Biochemist: The target is a flavodoxin domain-containing protein from unclassified Euryarchaeota.

Target sequence, possibly a single domain: MKTLIVYDSKHGSTEKICNWIKEGIGDADICNVNNVSSLNYDLILVGSPIYFGKPLKSVISFLDDKRDELKNKRIIPFVVCIRNGKKYLSKLKKFIPNAEDGKIFRGRFLFHKLNKEECINFGRMMK

Starting minibinder: SEEEEKVKELAEKAVEAAEKQPNSDEADIALSALLEVKKNPKARKVLEAFLKGKSKEEFEKIFQ

Folding the sequences together gives this model.
């Protein structure tokens, strides 16, 4: 199974999460939305942090620009946010009509740290 | 330092206020702004606006 992880990041947390998800999958490509050259994959993970109450504009623009190529793909969205992740995952899924139910990761905040094992386990489930 | 104490007080007030508003977009944005508060004066202004009861549209003007 050929997997692509597509993302953008403001503070590096989403990038770390992508790397740990890949560790769980084993063999996946990671690509920033601005550098995607091919969508010829069996599974595409699309991730965004939540900034100003919404997914990053770059991620939304990618989903909108590639709508026709993505509509027949298996797509799993994920969001990285401090709280209210169900709301924000739903906002991202509006741009991915046939998205599977996605994943919510808690971003780093105050004394809370990213959960590496959660990310790896999510990747293992994608095998 | 005095600056660290000011940031700590602002953060404590913002977290306390956000906990009273669990479904507020303004509160969610303010909590995100705390990630930048030490390095970005615009983030500090967003937190201050949040504590004054301003709307998220006013936060967007601050960051523009």
């Amino acid at each position: 199974m050929k997997t692509l992880i597509v993302y953008d990041s403001k503070h590096g947390s989403t990038e770390k999460i992508c790397n740990w998800i890949k560790e769980g999958i084993g063999d996946a490509d990671i690509c920033n939305v601005n550098n995607v050259s091919s969508l010829n994959y069996d599974l595409i993970l699309v991730g965004s942090p939540i900034y100003f109450g919404k997914p990053l504009k770059s991620v939304i623009s990618f989903l909108d620009d590639k709508r026709d190529e993505l509509k027949n793909k298996r797509i799993i969205p994920f969001v990285v946010c401090i709280r209210n992740g169900k709301k924000y995952l739903s906002k991202l899924k509006k741009f991915i009509p046939n998205a599977e139910d996605g994943k919510i990761f808690r971003g780093r905040f105050l004394f809370h740290k990213l959960n590496k094992e959660e990310c790896i386990n999510f990747g293992r489930m994608m095998k | 330092s005095e600056e660290e104490e000011k940031v700590k007080e602002l953060a404590e007030k913002a977290v306390e206020a956000a906990e009273k508003q669990p479904n507020s977009d303004e509160a969610d944005i303010a909590l995100s702004a705390l990630l930048e508060v030490k390095k970005n004066p615009k983030a500090r202004k967003v937190l201050e606006a949040f504590l004054k009861g301003k709307s998220k549209e006013e936060f967007e003007k601050i960051f523009q």

Structural biologist: Every structure and binding effect we discuss is computed rather than measured.

Biochemist: The first trial changes the binder from P to W at position 22, S to D at 24, A to K at 27 and L to Q at 35. What happens?

Structural biologist: Predicted affinity is lower. Originally, the backbone of P22, in a binder loop, hydrogen-bonds to target N84, and L35, in the second helix, rests against target F109. Glutamine may suit that aromatic neighbor poorly, but the variant cannot be placed reliably, so its contacts are unknown.

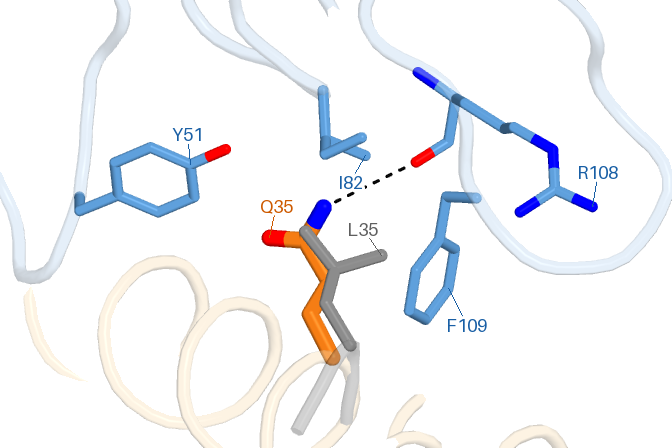
L to Q at position 35 near target Y51, I82 and F109, with old side chains gray, new ones orange and target residues blue. Only one of the repeated predictions is pictured each time, with dashes for its possible hydrogen bonds; the text goes by what most predictions agree on, which may be fewer bonds.

Biochemist: What about P to A at position 22, L to E at 31, S to N at 32 and F to Y at 63?

Structural biologist: That set is predicted to destabilize the complex. Binder L31 normally nestles among target I82, R83 and F109. Glutamate could pair with the arginine, but probably pays for putting charge beside two hydrophobic residues. With no dependable pose, that remains an inference.

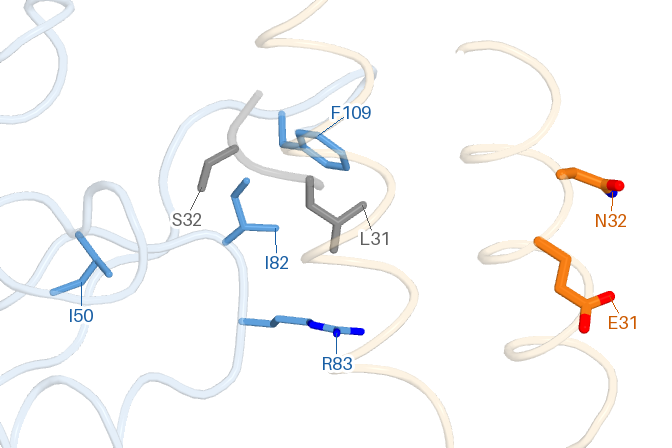
L to E at position 31 and S to N at 32, overlaid on the earlier pose near target I50, I82, R83 and F109.

Biochemist: And P to Q at position 22, L to Y at 31, S to A at 32 and F to L at 63?

Structural biologist: The modelled interface deteriorates, leaving the binder's position uncertain. Tyrosine may be too bulky for the space L31 fills, and the mutation at 63 removes a ring that lies against target F52. Their effects cannot be separated.

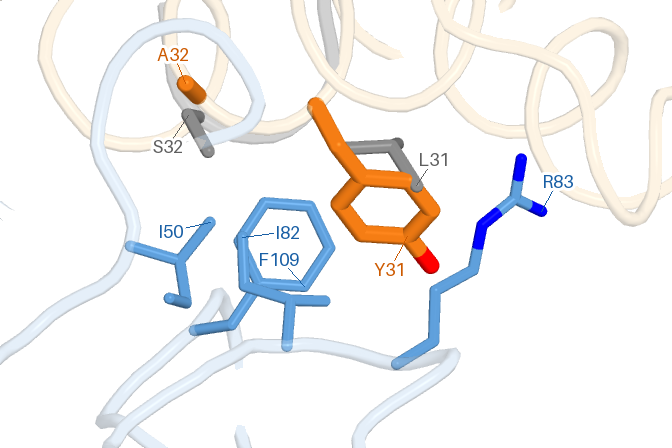
L to Y at position 31 and S to A at 32, overlaid on the earlier pose beside target I82, R83 and F109.

Biochemist: Suppose we take P to Y at position 22 with I to Y at 29.

Structural biologist: The pair is predicted to weaken binding. Binder I29 meets target F52. Tyrosine could in principle stack there, but no convincing arrangement emerges, and losing the proline could equally be responsible.

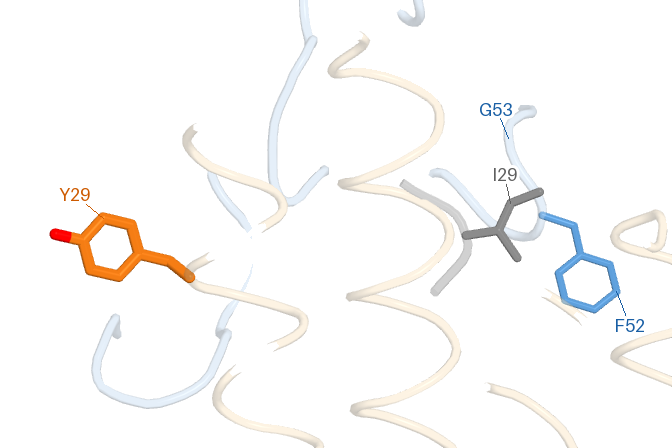
I to Y at position 29, overlaid on the earlier pose by target F52 and G53.

Biochemist: How do E to Y at position 19 and P to Q at 22 fare?

Structural biologist: Predicted affinity drops, and the docking is unresolved. Binder E19 only grazes target R83, so I suspect position 22. Proline restricts backbone rotation and may hold the loop ready for its hydrogen bond to target N84.

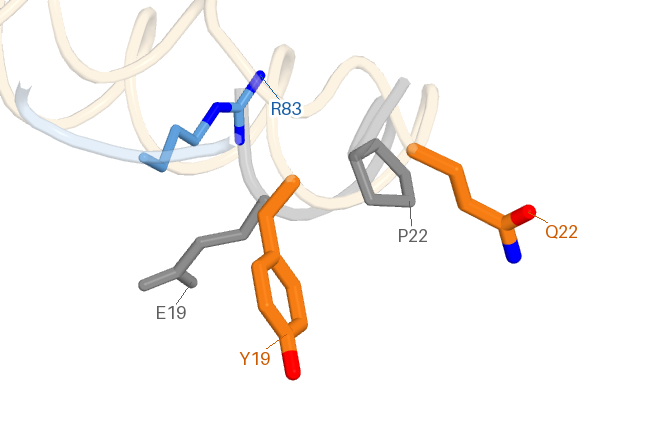
E to Y at position 19 and P to Q at 22, overlaid on the earlier pose near target R83.

Biochemist: Next, P to Y at position 22 and F to V at 63?

Structural biologist: These are predicted to destabilize the complex, with no settled binding mode. The proline is missing again, and valine may be too short to reach target F52 from the binder's fourth helix.

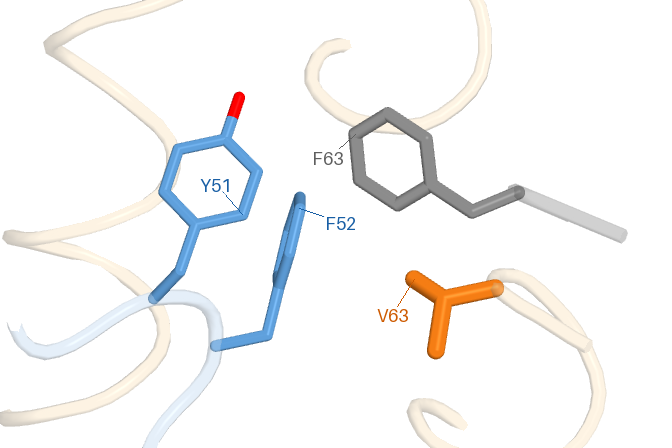
F to V at position 63 beside target Y51 and F52.

Biochemist: What about N to G at position 23 with L to Y at 31?

Structural biologist: The modelled interface deteriorates even with P22 intact, and the new contacts are unclear. Binder N23 only brushes target N84 and K87, which points toward crowding at 31, although glycine could also loosen the loop.

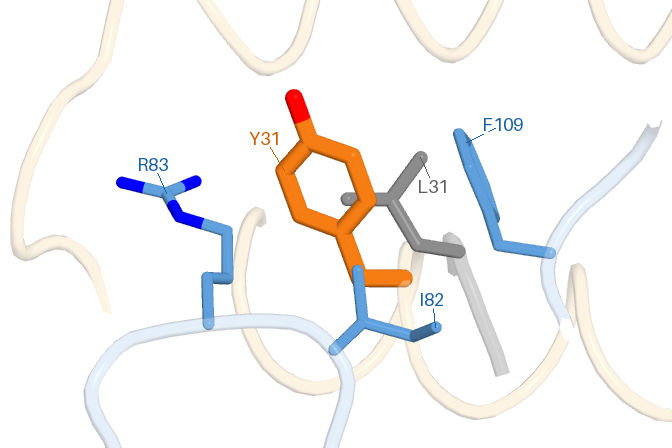
L to Y at position 31 among target I82, R83 and F109.

Biochemist: Take Q to D at position 21, L to H at 31, E to M at 36 and F to T at 63.

Structural biologist: Predicted affinity is lower, without a trustworthy pose. In the starting design, the binder's Q21 backbone hydrogen-bonds to target R83, while E36 touches target H11 and hydrogen-bonds to Y51. Methionine gives up that carboxylate, and histidine and threonine add polarity at hydrophobic contacts. Any could contribute.

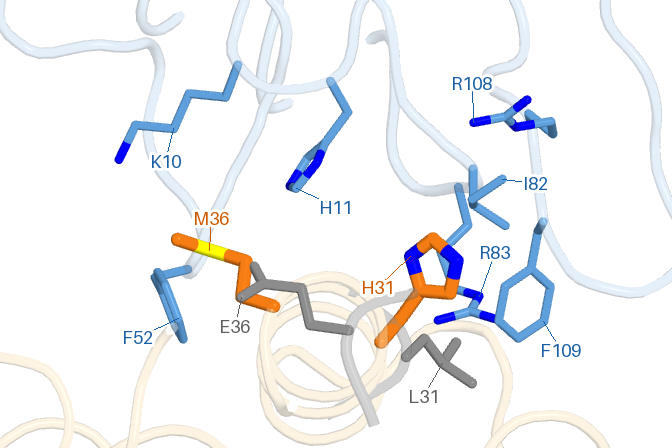
L to H at position 31 and E to M at 36 near target K10, H11, F52, I82 and F109.

Biochemist: And P to E at position 22, N to D at 23, K to E at 54 and E to L at 60?

Structural biologist: They are predicted to weaken binding, and the binder finds no clear placement. Its positions 54 and 60 have no persistent target contact beforehand. Acidic residues near target R83 and K87 look attractive, but may not compensate for a less rigid loop.

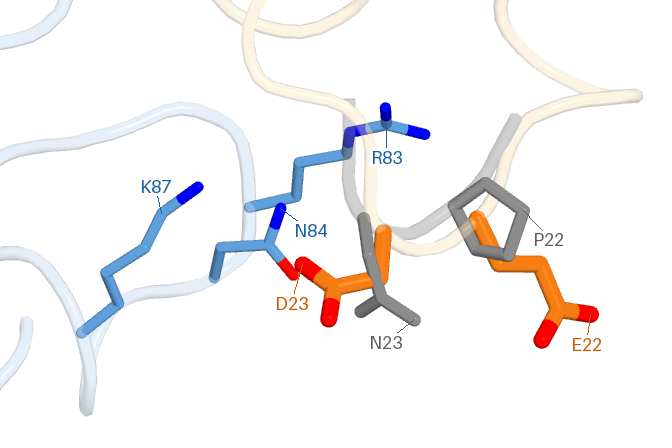
P to E at position 22 and N to D at 23 by target R83, N84 and K87.

Biochemist: What comes of A to K at position 18, Q to N at 21, L to Q at 31 and F to Y at 59?

Structural biologist: The modelled interface deteriorates and its geometry becomes uncertain. Binder A18, like Q21, hydrogen-bonds to target R83 through its backbone. Lysine would bring positive charge near that arginine, while glutamine at 31 may sacrifice hydrophobic packing.

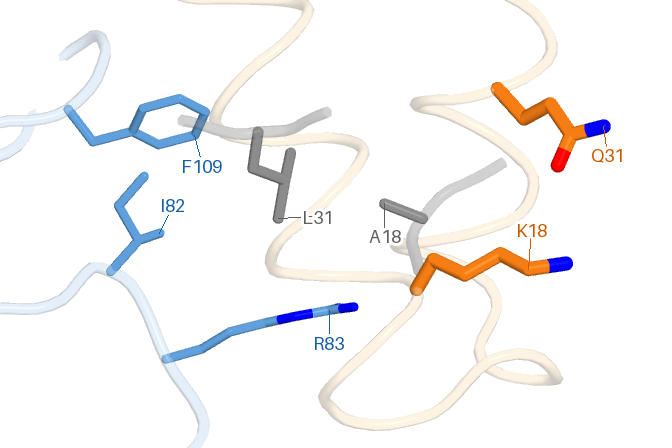
L to Q at position 31 and A to K at 18, overlaid on the earlier pose near target I82, R83 and F109.

Biochemist: How about L to I at both positions 34 and 35?

Structural biologist: The pair is predicted to strengthen binding and becomes the best design so far. Both leucines touch only target F109. Binder I34 keeps that contact, while I35 also reaches target H11, Y51 and I82. Binder S32 now sits against target Y51 and F52 and hydrogen-bonds to the F52 backbone, though binder E36 loses target H11. Isoleucine branches closer to the backbone, which may seat the helix more snugly, but neither mutation is tested alone.

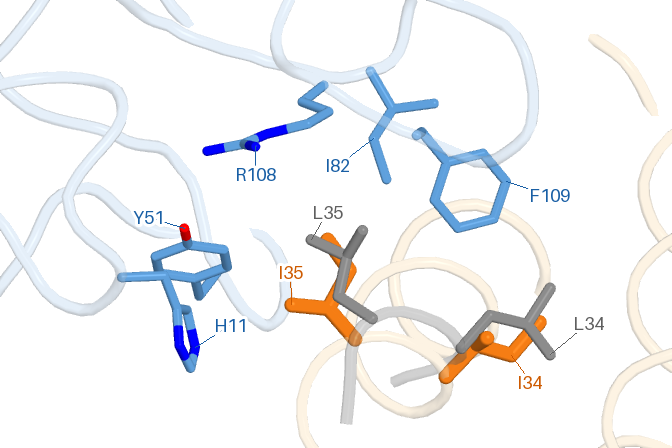
L to I at positions 34 and 35 with target H11, Y51, I82 and F109.

Biochemist: Keeping both isoleucines, what do A to P at position 18, P to H at 22, I to D at 29 and E to K at 36 do?

Structural biologist: Predicted affinity is far lower, with no reliable pose. In the best design so far, binder E36 forms a salt bridge with target K10, which lysine would turn into repulsion. Aspartate replaces a hydrophobic partner of target F52, and proline at 18 could distort the first helix.

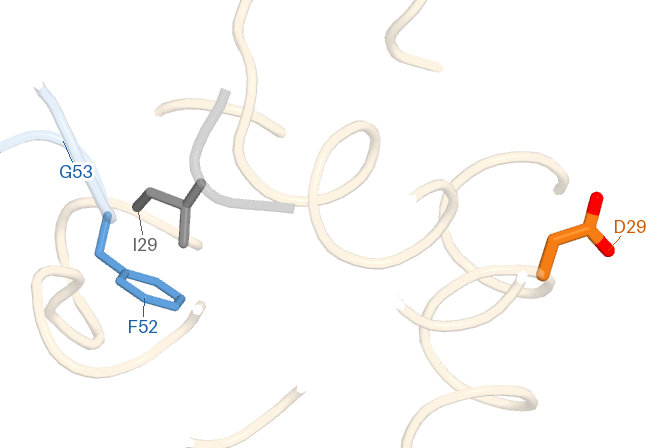
I to D at position 29, overlaid on the earlier pose beside target F52 and G53.

Biochemist: And L to S at position 31, A to E at 33, I to K at 35 and F to Y at 63?

Structural biologist: The modelled interface deteriorates sharply. Binder L31 and I35 together cover target I82 and F109, and A33 adjoins target F52. Polar or charged replacements plausibly undo that packing, though where they end up is unknown.

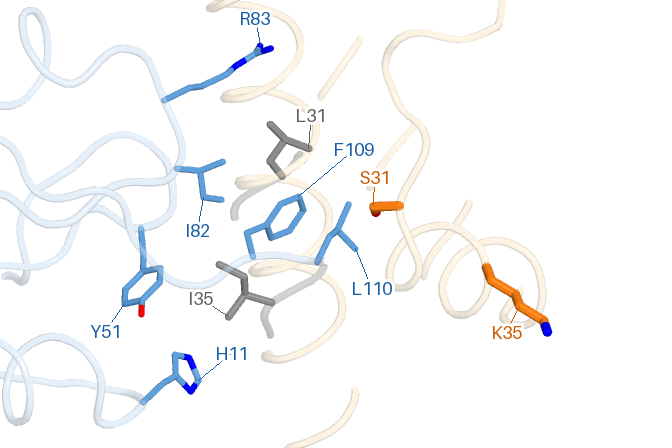
I to K at position 35 and L to S at 31, overlaid on the earlier pose near target H11, Y51, I82 and F109.

Biochemist: Consider Q to T at position 21, D to W at 25, A to E at 27 and S to V at 32.

Structural biologist: These are predicted to destabilize the complex greatly, and no firm pose remains. Tryptophan cannot reproduce the salt bridge from binder D25 to target K87, and valine lacks serine's hydroxyl for hydrogen bonding near target F52. Either loss could matter.

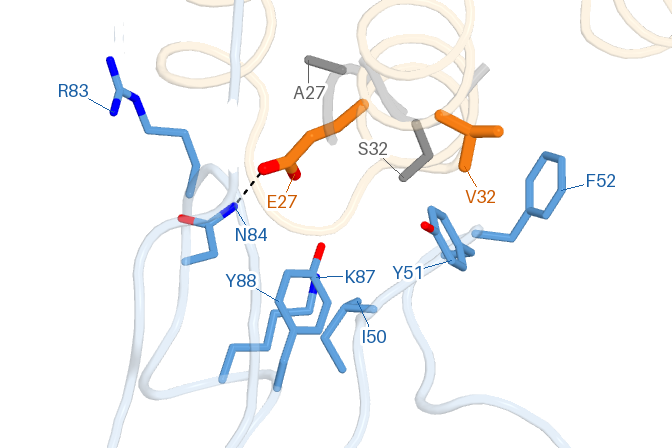
S to V at position 32 and A to E at 27 near target Y51, F52, R83 and K87.

Biochemist: What about P to L at position 22, L to V at 31, I to Q at 35 and E to S at 36?

Structural biologist: Predicted affinity falls steeply, and the new contacts cannot be assigned. Valine may underfill the space by target I82 and F109, glutamine makes that patch more polar, and serine forfeits the salt bridge to target K10.

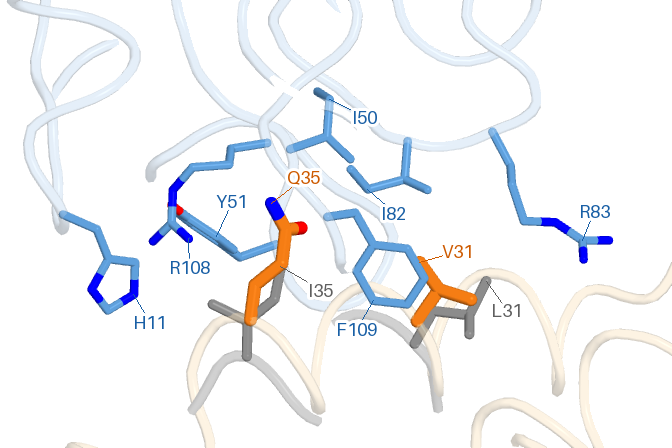
I to Q at position 35 and L to V at 31 among target H11, Y51, I82 and F109.

Biochemist: Then A to Q at position 18, P to E at 22, S to L at 32 and F to L at 63?

Structural biologist: The combination is predicted to weaken binding substantially. Binder S32 fits closely against target Y51 and F52, where leucine could crowd the rings and offers no side-chain hydrogen bond. But the pose is doubtful, and the proline is gone too.

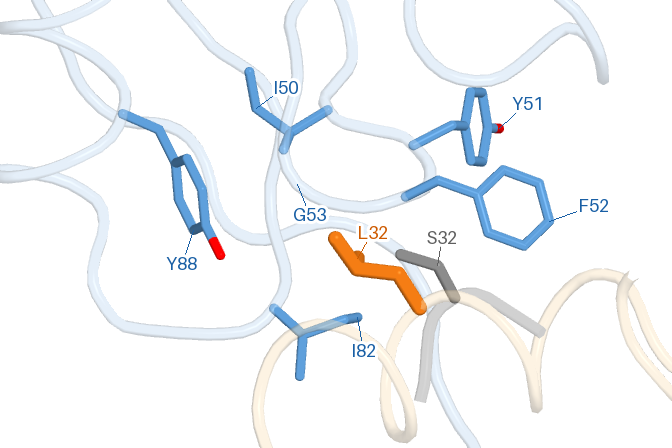
S to L at position 32 beside target I50, Y51 and F52.

Biochemist: And V to I at position 37, F to L at 59, E to L at 60 and F to R at 63?

Structural biologist: The modelled interface improves greatly, making this the best design so far. The contacts do not explain why. Binder positions 37 and 59 still make no lasting target contact, and L60 just skims target F52. Binder R63 keeps the packing on F52, so a ring is not essential there, but it approaches target K10, and binder K56 now nears target K91. Both pair like charges. Better packing within the binder is one possibility.

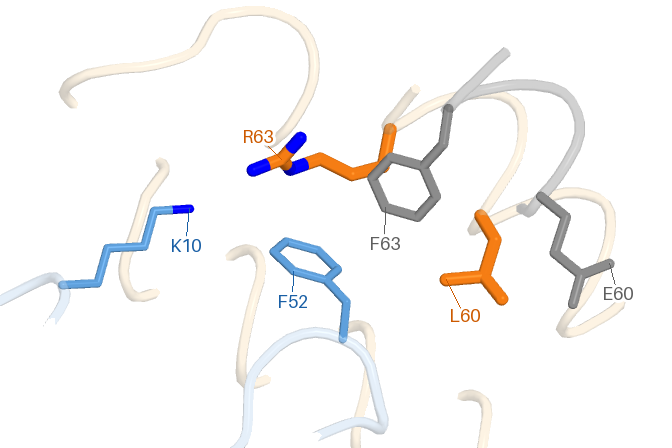
F to R at position 63 and E to L at 60 near target K10 and F52.

Biochemist: With those four carried forward, what about E to K at position 16 and E to R at 19?

Structural biologist: Predicted affinity is essentially unchanged, so neither is kept. Binder position 16 stays off the interface, and 19 trades a glancing contact with target R83 for one with L110.

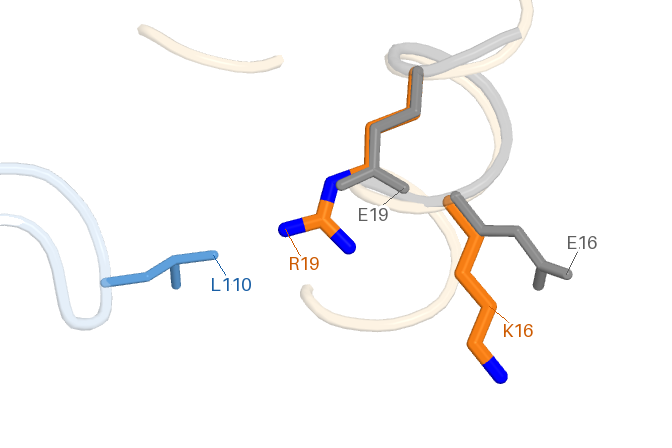
E to R at position 19 and E to K at 16 with target L110.

Biochemist: And E to K at position 12 with E to R at 19?

Structural biologist: The modelled interface holds about steady, and the best design so far stands. Binder position 12 has no regular target partner, and 19 still only brushes target R83. These positions seem too peripheral for charge reversal to matter much.

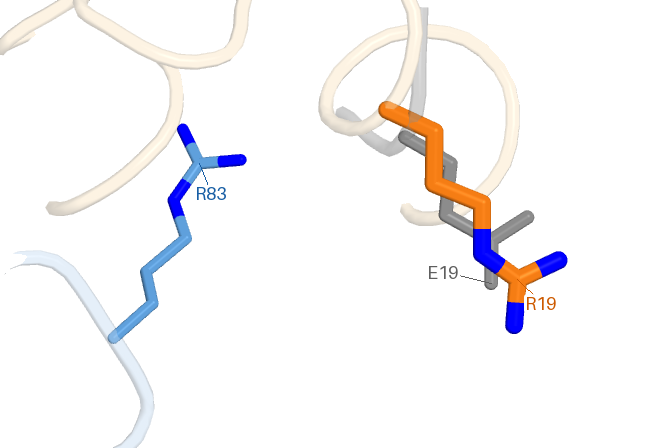
E to R at position 19 near target R83.

Biochemist: Which design is best overall?

Structural biologist: The one carrying I34, I35, I37, L59, L60 and R63. Its interface is confidently modelled, and its predicted affinity is far higher than the starting design's.

Final sequence: SEEEEKVKELAEKAVEAAEKQPNSDEADIALSAIIEIKKNPKARKVLEAFLKGKSKEELLKIRQ

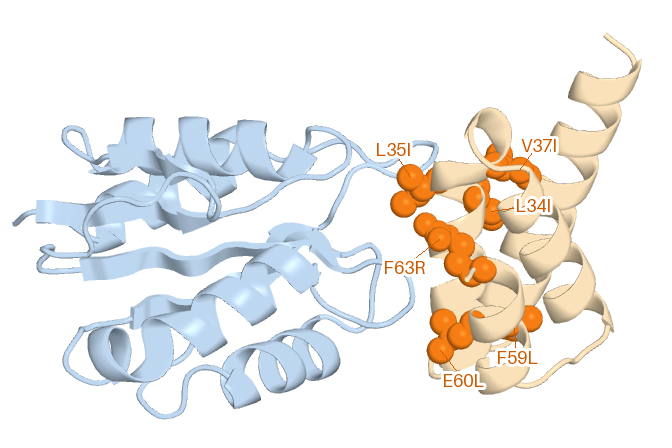
The final complex, with the target pale blue, the binder pale orange and side chains that differ from the start as orange spheres.

Biochemist: So what does this target want from a binder?

Structural biologist: The predictions favor an aliphatic face, with binder L31, I34 and I35 covering target F109, L31 and I35 also meeting I82, and V15 touching F109 and L110. Around target F52, they favor hydrophobic I29, small A33, a small hydrogen-bonding S32 and a long side chain at 63.

Acidic residues flank this patch. Binder D25 pairs with target K87, and E36 with K10. Binder D28, never mutated here, forms salt bridges with target R83 and K87 and hydrogen bonds with N84 and Y88. The binder backbone at 18, 21 and 22 engages target R83 and N84.

Since mutations always come in groups, the cautions are inferences. The predictions favor keeping P22 and L31, and avoiding polar residues at 35, bulk at 32 and loss of the acids at 25 and 36.